# Side-chain swaps in a minibinder against SufBD protein from Dielma fastidiosa

Target: MAVIYSEEEIRQLIAQLYASDANAGYAALKQLEMMSEEGAAVSLYLDEFFSMLNHKNSYVRNRGLVLIAANAKWDSAQMIDAKLEHFLDHLHDEKPITVRQCVKLLPLLVKDKPELTLKITAALRQAQPMAYSANMQKLIAEDIKQSLALIENAAQR

Starting binder: QRIPDLQYMAQKNGVIQKVIARLKKEFPGLSPEKWAEIFDKADDHAEDFVAKRGTLDEFAREVDALIRRLIQ

All structures here are computed, and each effect on binding reflects how a modelled interface was judged, not a measurement.

## What happens when the binder changes glutamine 7 to isoleucine, glutamate 47 to arginine and aspartate 48 to glycine?

Predicted binding is much weaker than the start's, with no reliable placement on the target. In the starting binder, Gln7 rests on target Tyr26, while Glu47 and Asp48 in the second helix hydrogen-bond to the target's Ile97 backbone and Ser133. Arginine may be repelled by target Lys95, and glycine may loosen the helix.

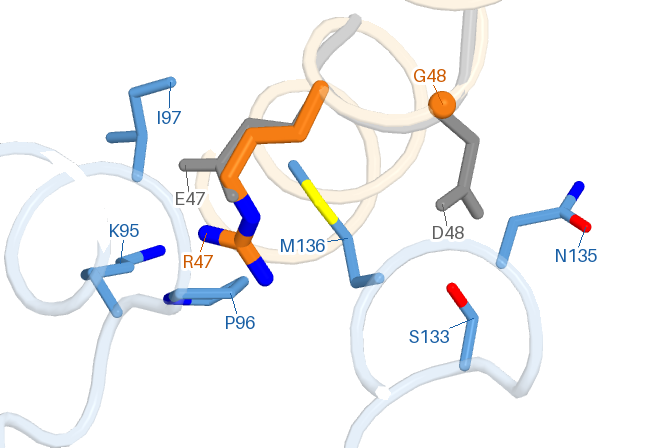
Glutamate 47 to arginine and aspartate 48 to glycine, overlaid on the earlier pose near target Lys95, Ile97 and Ser133, with old side chains gray, new ones orange and target residues blue. The close-ups each come from a single predicted structure, whose polar contacts are dashed; the text counts only contacts that most of the models share.

## How about proline 4 to aspartate, aspartate 5 to glutamate and aspartate 48 to glutamate?

This variant comes out ahead in the prediction and becomes the running best. Asp5 paired only with target Arg100, whereas the longer Glu5 also reaches Lys104 and hydrogen-bonds to Gln101, a plausible source of the gain. Position 4 makes no lasting contact either way, and position 48 trades its hydrogen bond to target Ser133 for a glancing touch.

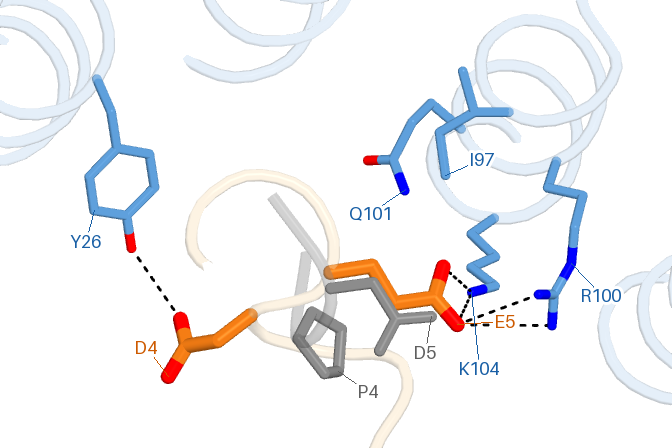
Aspartate 5 to glutamate and proline 4 to aspartate, with target Arg100, Gln101 and Lys104.

## What follows from glutamine 7 to isoleucine, aspartate 44 to glutamate and glutamate 48 to aspartate?

The variant is predicted to bind far worse, and its position is uncertain. Asp48 was already present at the start, so suspicion falls on the other swaps. Branched isoleucine may sit poorly against target Tyr26, or lengthening Asp44 may upset its salt bridge to target Lys95.

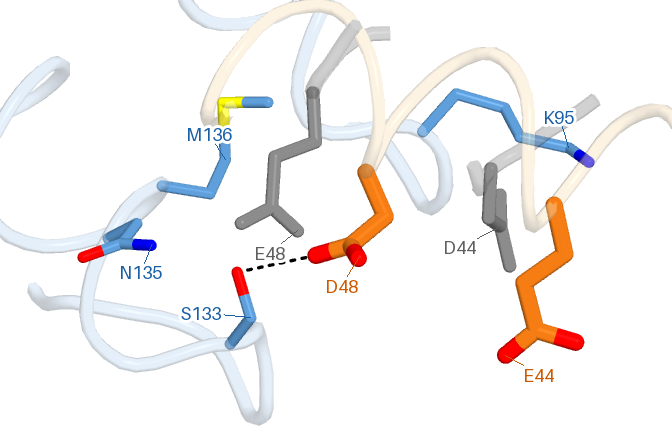
Glutamate 48 to aspartate and aspartate 44 to glutamate, with target Lys95 and Ser133.

## What do arginine 2 to valine, leucine 6 to isoleucine and alanine 51 to glutamine do?

They are predicted to be very damaging, leaving no dependable pose. Binder Arg2 lay against target Lys104, Ala51 grazed Leu139, and Leu6 nestled among Tyr26, Asn62 and Gln101. Isoleucine branches closer to the backbone than leucine and may not fit that space.

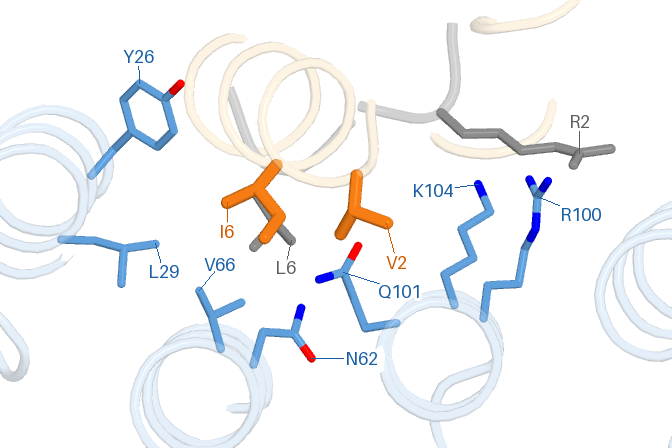
Leucine 6 to isoleucine and arginine 2 to valine, with target Tyr26, Asn62, Gln101 and Lys104.

## And glutamate 5 to leucine, alanine 10 to glycine and glutamate 48 to proline?

This variant badly underperforms in silico and finds no convincing placement. Leucine cannot form Glu5's salt bridges, and glycine lacks the methyl group that Ala10 sets against target Ala22 and Asn23. Glycine and proline could also each destabilize a binder helix.

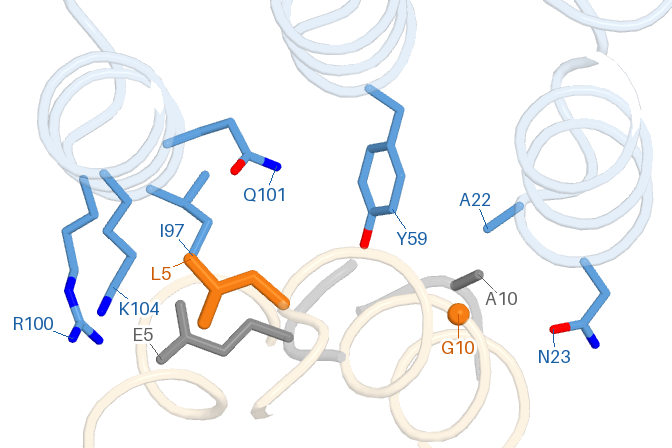
Glutamate 5 to leucine and alanine 10 to glycine, with target Ala22, Asn23, Arg100 and Lys104.

## How do glutamate 5 to aspartate and glutamate 47 to serine fare?

Predicted binding is stronger, making this the running best. Locally both swaps give something up: Asp5 keeps only the bridge to target Lys104, and Ser47 loses the hydrogen bond to the target's Ile97 backbone. Elsewhere, binder Asp4 now meets target Tyr26 and pairs with Lys30, and binder Val50 settles on Ile97. These new contacts may outweigh the losses.

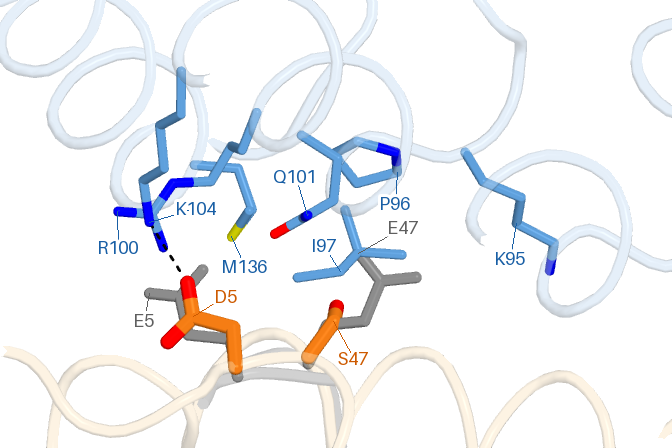
Glutamate 5 to aspartate and glutamate 47 to serine, with target Pro96, Ile97, Arg100 and Lys104.

## What comes of alanine 10 to leucine, asparagine 13 to leucine and glutamate 48 to glutamine?

The variant falls far behind in the prediction, with no trustworthy pose. Leucine may be too bulky where Ala10 faces target Ala22 and Asn23, and it cannot reproduce Asn13's hydrogen bond to target Tyr59. Position 48, which bonds to target Ser133 and Asn135 in the running best, also loses its charge.

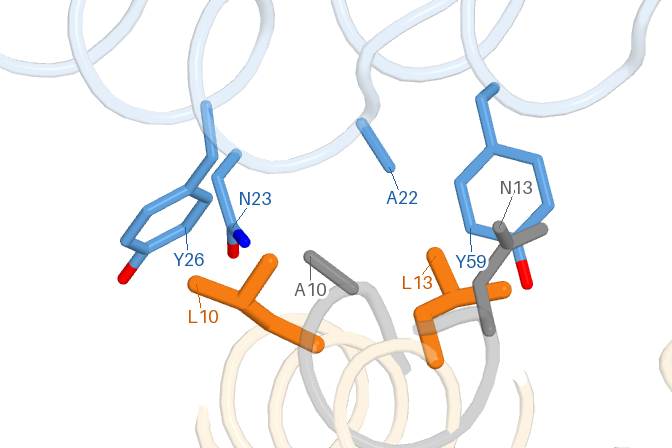
Alanine 10 to leucine and asparagine 13 to leucine, with target Ala22, Asn23 and Tyr59.

## What about aspartate 4 to phenylalanine, aspartate 44 to arginine and valine 50 to tryptophan?

Predicted binding is far weaker, and the binder cannot be placed reliably. The swaps remove the acids that pair with target Lys30 and Lys95, and Arg44 would bring like charges together. Tryptophan may also crowd target Ile97, where the compact Val50 sat.

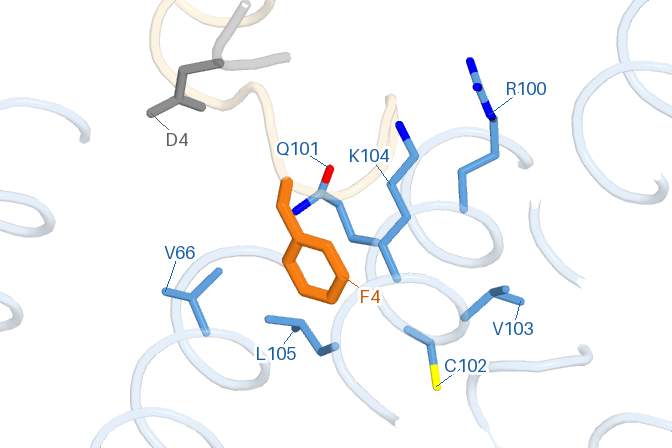
Aspartate 4 to phenylalanine, overlaid on the earlier pose near target Arg100, Gln101 and Lys104.

## What is the effect of glutamine 7 to phenylalanine and alanine 10 to glutamine?

The pair is predicted to bind worse. Phe7 still lies on target Tyr26, while Gln10 keeps target Ala22 but exchanges Asn23 for Tyr26. Binder Ile3 gains a contact with target Lys30, but Asp4 loses its hold on both Lys30 and Tyr26. The added bulk may displace the neighbouring binder loop.

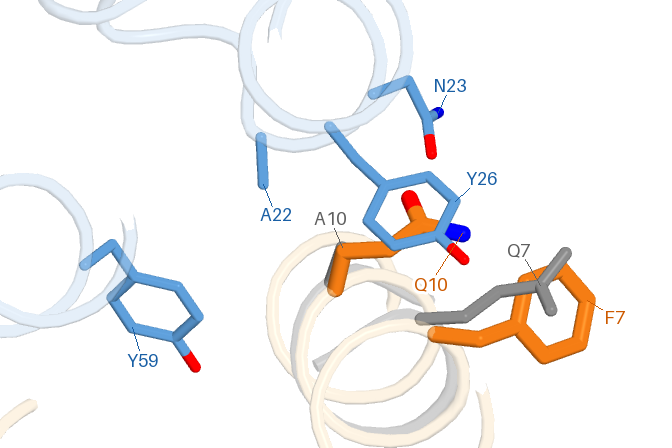
Alanine 10 to glutamine and glutamine 7 to phenylalanine, with target Ala22, Asn23 and Tyr26.

## How does the binder respond to leucine 6 to histidine and glutamine 7 to phenylalanine?

It does far worse in silico and has no settled pose. Both original residues lean on target Tyr26. Phe7 still allowed a pose in the previous variant, which hints that histidine's flat, polar ring is a poor substitute for Leu6.

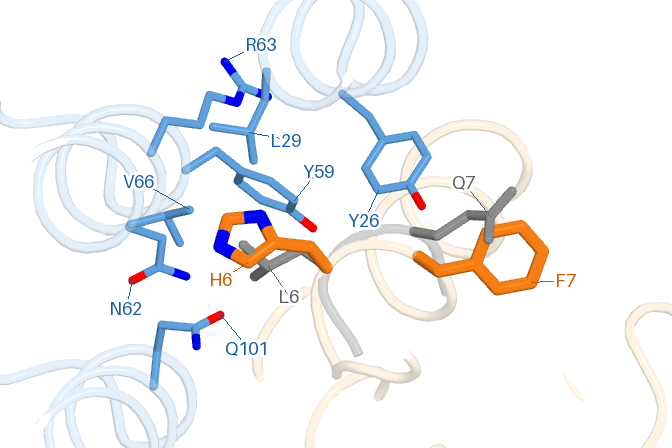
Leucine 6 to histidine and glutamine 7 to phenylalanine, with target Tyr26, Asn62 and Gln101.

## Where do arginine 2 to tyrosine, aspartate 4 to phenylalanine and valine 50 to aspartate lead?

The variant comes out far behind in the prediction, and its pose shifts. Unlike Arg2, Tyr2 engages the target, bonding to Glu33 and touching Val66, Leu105 and Leu108. However, Phe4 loses Asp4's contacts, charged Asp50 only skims nonpolar target Ile97, and binder Met9 and Asp43 each lose a contact with target Tyr59. The new patch apparently does not compensate.

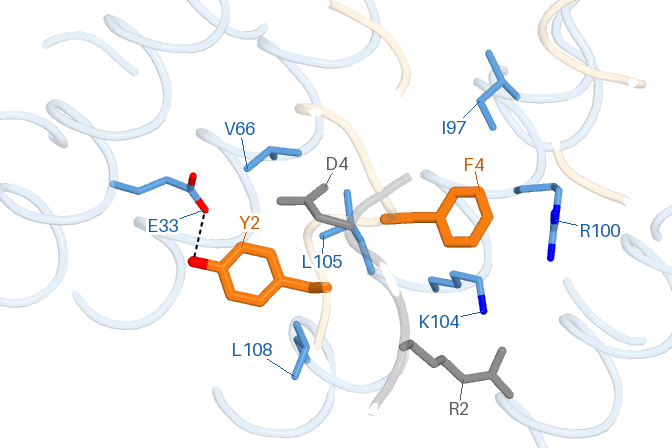
Arginine 2 to tyrosine and aspartate 4 to phenylalanine, with the old binder overlaid on the new pose near target Glu33, Val66, Leu105 and Leu108.

## What results from arginine 2 to proline, aspartate 4 to proline and lysine 34 to glutamine?

These swaps are predicted to be highly damaging. Positions 2 and 34 have no lasting target contact before or after. Pro4 gives up Asp4's links to target Tyr26 and Lys30, and binder Val50 leaves target Ile97, though Ile3 picks up target Leu105. The starting binder also had Pro4, so that swap may not explain the whole drop.

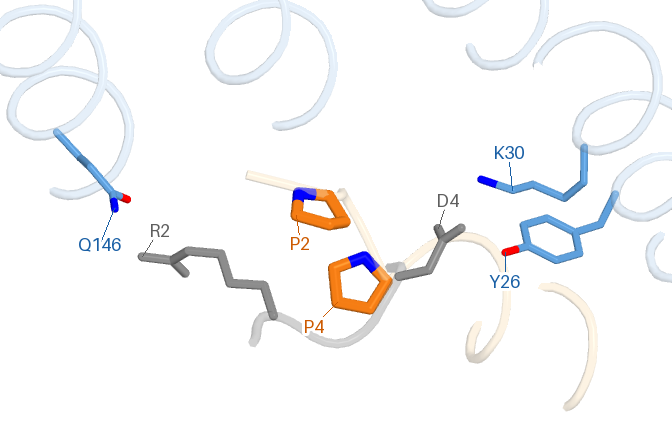
Aspartate 4 to proline and arginine 2 to proline, with target Tyr26 and Lys30.

## And aspartate 4 to threonine with serine 47 to threonine?

Predicted binding is much weaker, with no credible pose. Neutral threonine cannot replace Asp4's salt bridge to target Lys30. Ser47 only brushed target Pro96, Ile97 and Met136, so its contacts say little, though threonine is generally less suited to a helix.

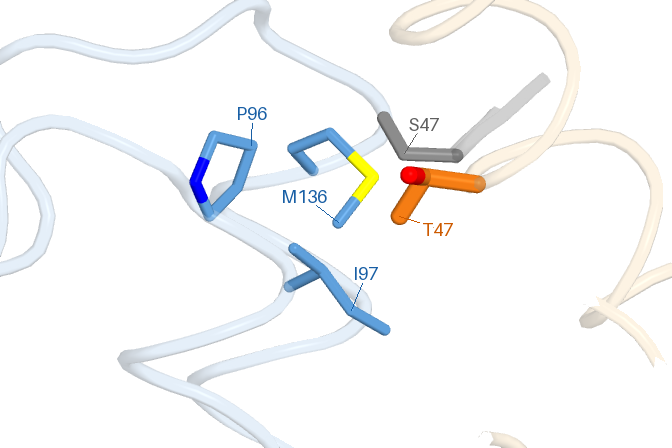
Serine 47 to threonine, with target Pro96, Ile97 and Met136.

## How do methionine 9 to isoleucine, alanine 10 to histidine and asparagine 13 to isoleucine perform?

They underperform severely in silico, and the placement is unreliable. Flexible Met9 lay across target Tyr59 and Ile97, and stiffer isoleucine may not reach both. Histidine adds bulk opposite target Ala22, while Ile13 cannot hydrogen-bond to target Tyr59 as Asn13 did.

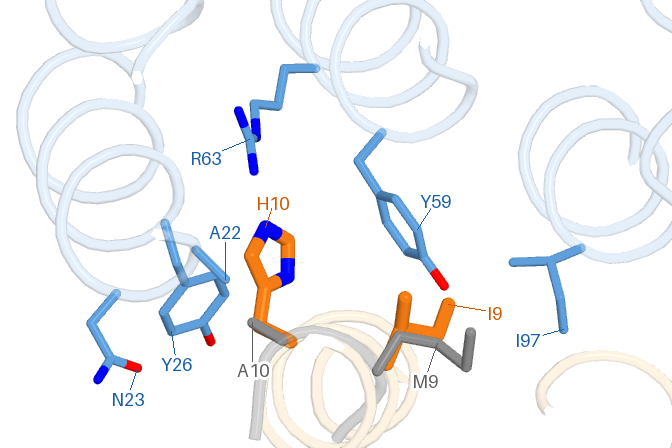
Alanine 10 to histidine and methionine 9 to isoleucine, with target Ala22, Tyr59 and Ile97.

## What happens with leucine 6 to alanine and aspartate 43 to glycine?

The variant is predicted to bind much worse and lacks a dependable pose. Alanine would leave much of Leu6's space beside target Tyr26 empty. Glycine removes the side chain with which Asp43 touches and hydrogen-bonds to target Tyr59, so both binder helices probably lose support.

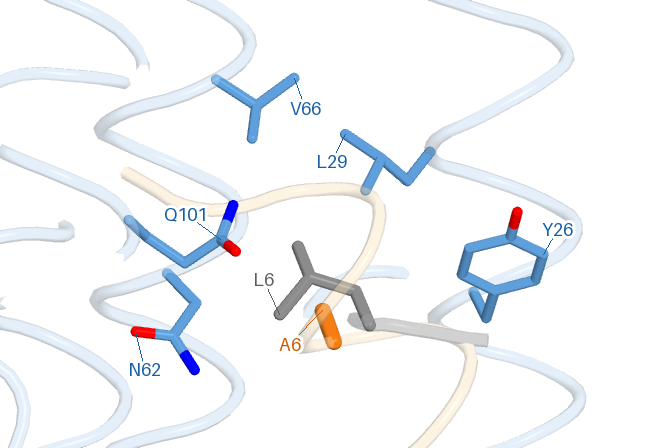
Leucine 6 to alanine, overlaid on the earlier pose near target Tyr26, Asn62 and Gln101.

## What about leucine 6 to asparagine and methionine 9 to tyrosine?

This pair lands far behind in the prediction. Asn6 keeps target Tyr26, adds Leu29 and hydrogen-bonds to Gln101, but loses Asn62. Tyr9 still covers target Tyr59 and Ile97, though Met9's backbone bond to Tyr59 goes, as does binder Val50's contact with Ile97. A new hydrogen bond may not repay the loss of leucine's nonpolar surface.

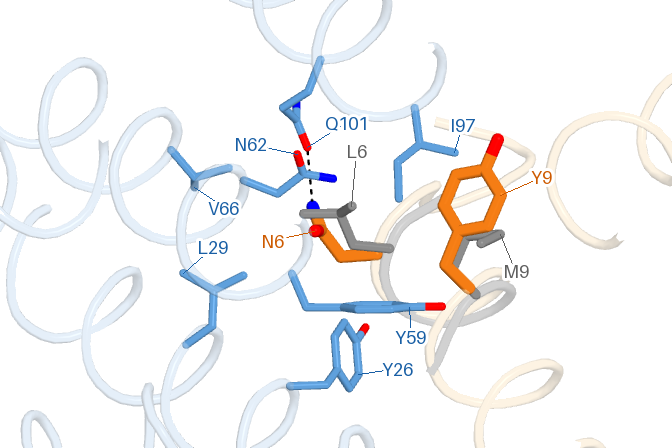
Leucine 6 to asparagine and methionine 9 to tyrosine, with target Tyr26, Tyr59, Ile97 and Gln101.

## What follows from aspartate 5 to glutamate, valine 15 to isoleucine and serine 47 to glutamine?

The variant outperforms the running best in silico and replaces it. Glu5 again bridges both target Arg100 and Lys104, and also touches Ile97. Gln47 reaches further than serine, lying along target Lys95, Pro96 and Ile97 and restoring the bond to the Ile97 backbone. Position 15 makes no lasting target contact, and binder Met9 loses its backbone bond to target Tyr59. The extra reach at 5 and 47 plausibly helps, though neither swap is tested alone.

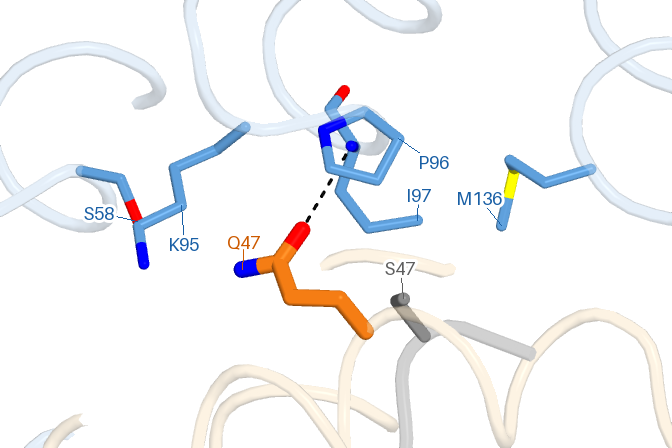
Serine 47 to glutamine, with target Lys95, Pro96 and Ile97.

## What do glutamine 7 to valine and glutamine 11 to leucine do?

Predicted binding is far weaker, and no reliable pose emerges. Gln7 rested on target Tyr26, while Gln11 only grazed target Asn23. Like isoleucine, valine branches next to the backbone and may fit poorly at position 7, though a role for Leu11 cannot be excluded.

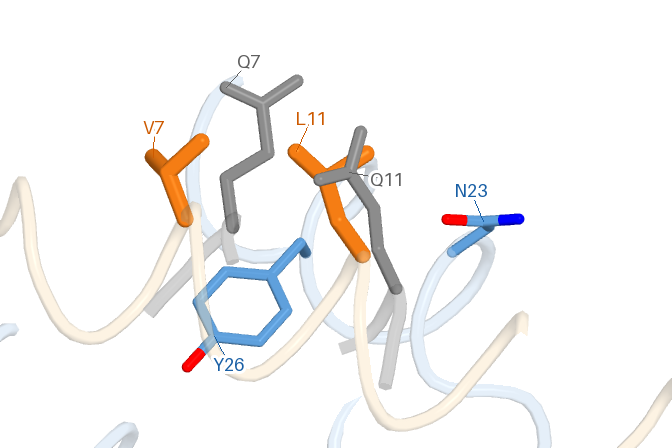
Glutamine 7 to valine and glutamine 11 to leucine, with target Asn23 and Tyr26.

## Which design ends up on top?

The overall best carries Asp4, Glu5, Ile15, Gln47 and Glu48 as its changes from the start. It is predicted to bind far better than the starting binder, and its interface is modelled with confidence.

Final binder: QRIDELQYMAQKNGIIQKVIARLKKEFPGLSPEKWAEIFDKADDHAQEFVAKRGTLDEFAREVDALIRRLIQ

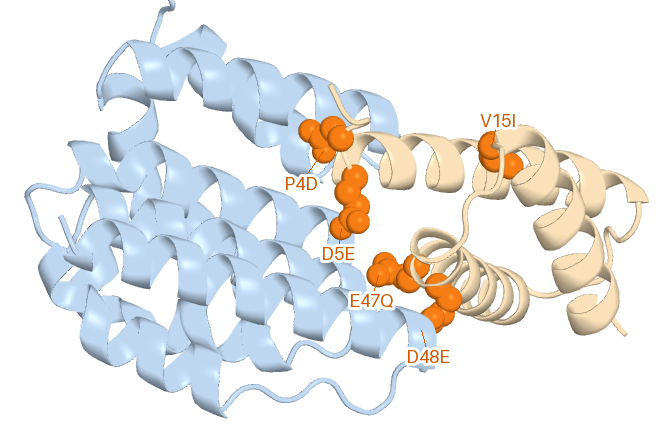
The final complex, with the target pale blue, the binder pale orange and side chains that differ from the start as orange spheres.

## What does this target want from a binder?

The predictions favor acids facing the target's basic residues: binder Asp4 at Lys30, Glu5 at Arg100 and Lys104, and Asp44 at Lys95. Along the first helix, they favor Leu6 and Gln7 against target Tyr26, Met9 across Tyr59 and Ile97, and a small Ala10 opposite Ala22 and Asn23. Polar Asn13 and Asp43 flank target Tyr59, and binder Gln17 bonds to the target's Ser20 backbone.

In the second helix, the favored design has a long, neutral Gln47 bonding to the target's Ile97 backbone, though serine also appears in an improved variant. Glu48 bonds to target Ser133, and a compact, nonpolar Val50 rests on Ile97.

The predictions disfavor removing the acids at binder positions 4, 5 and 44, replacing Leu6, enlarging Ala10, branching near the backbone at position 7, and putting glycine or proline in the helices. Every variant combines several swaps, so these preferences are inferences from the overall pattern.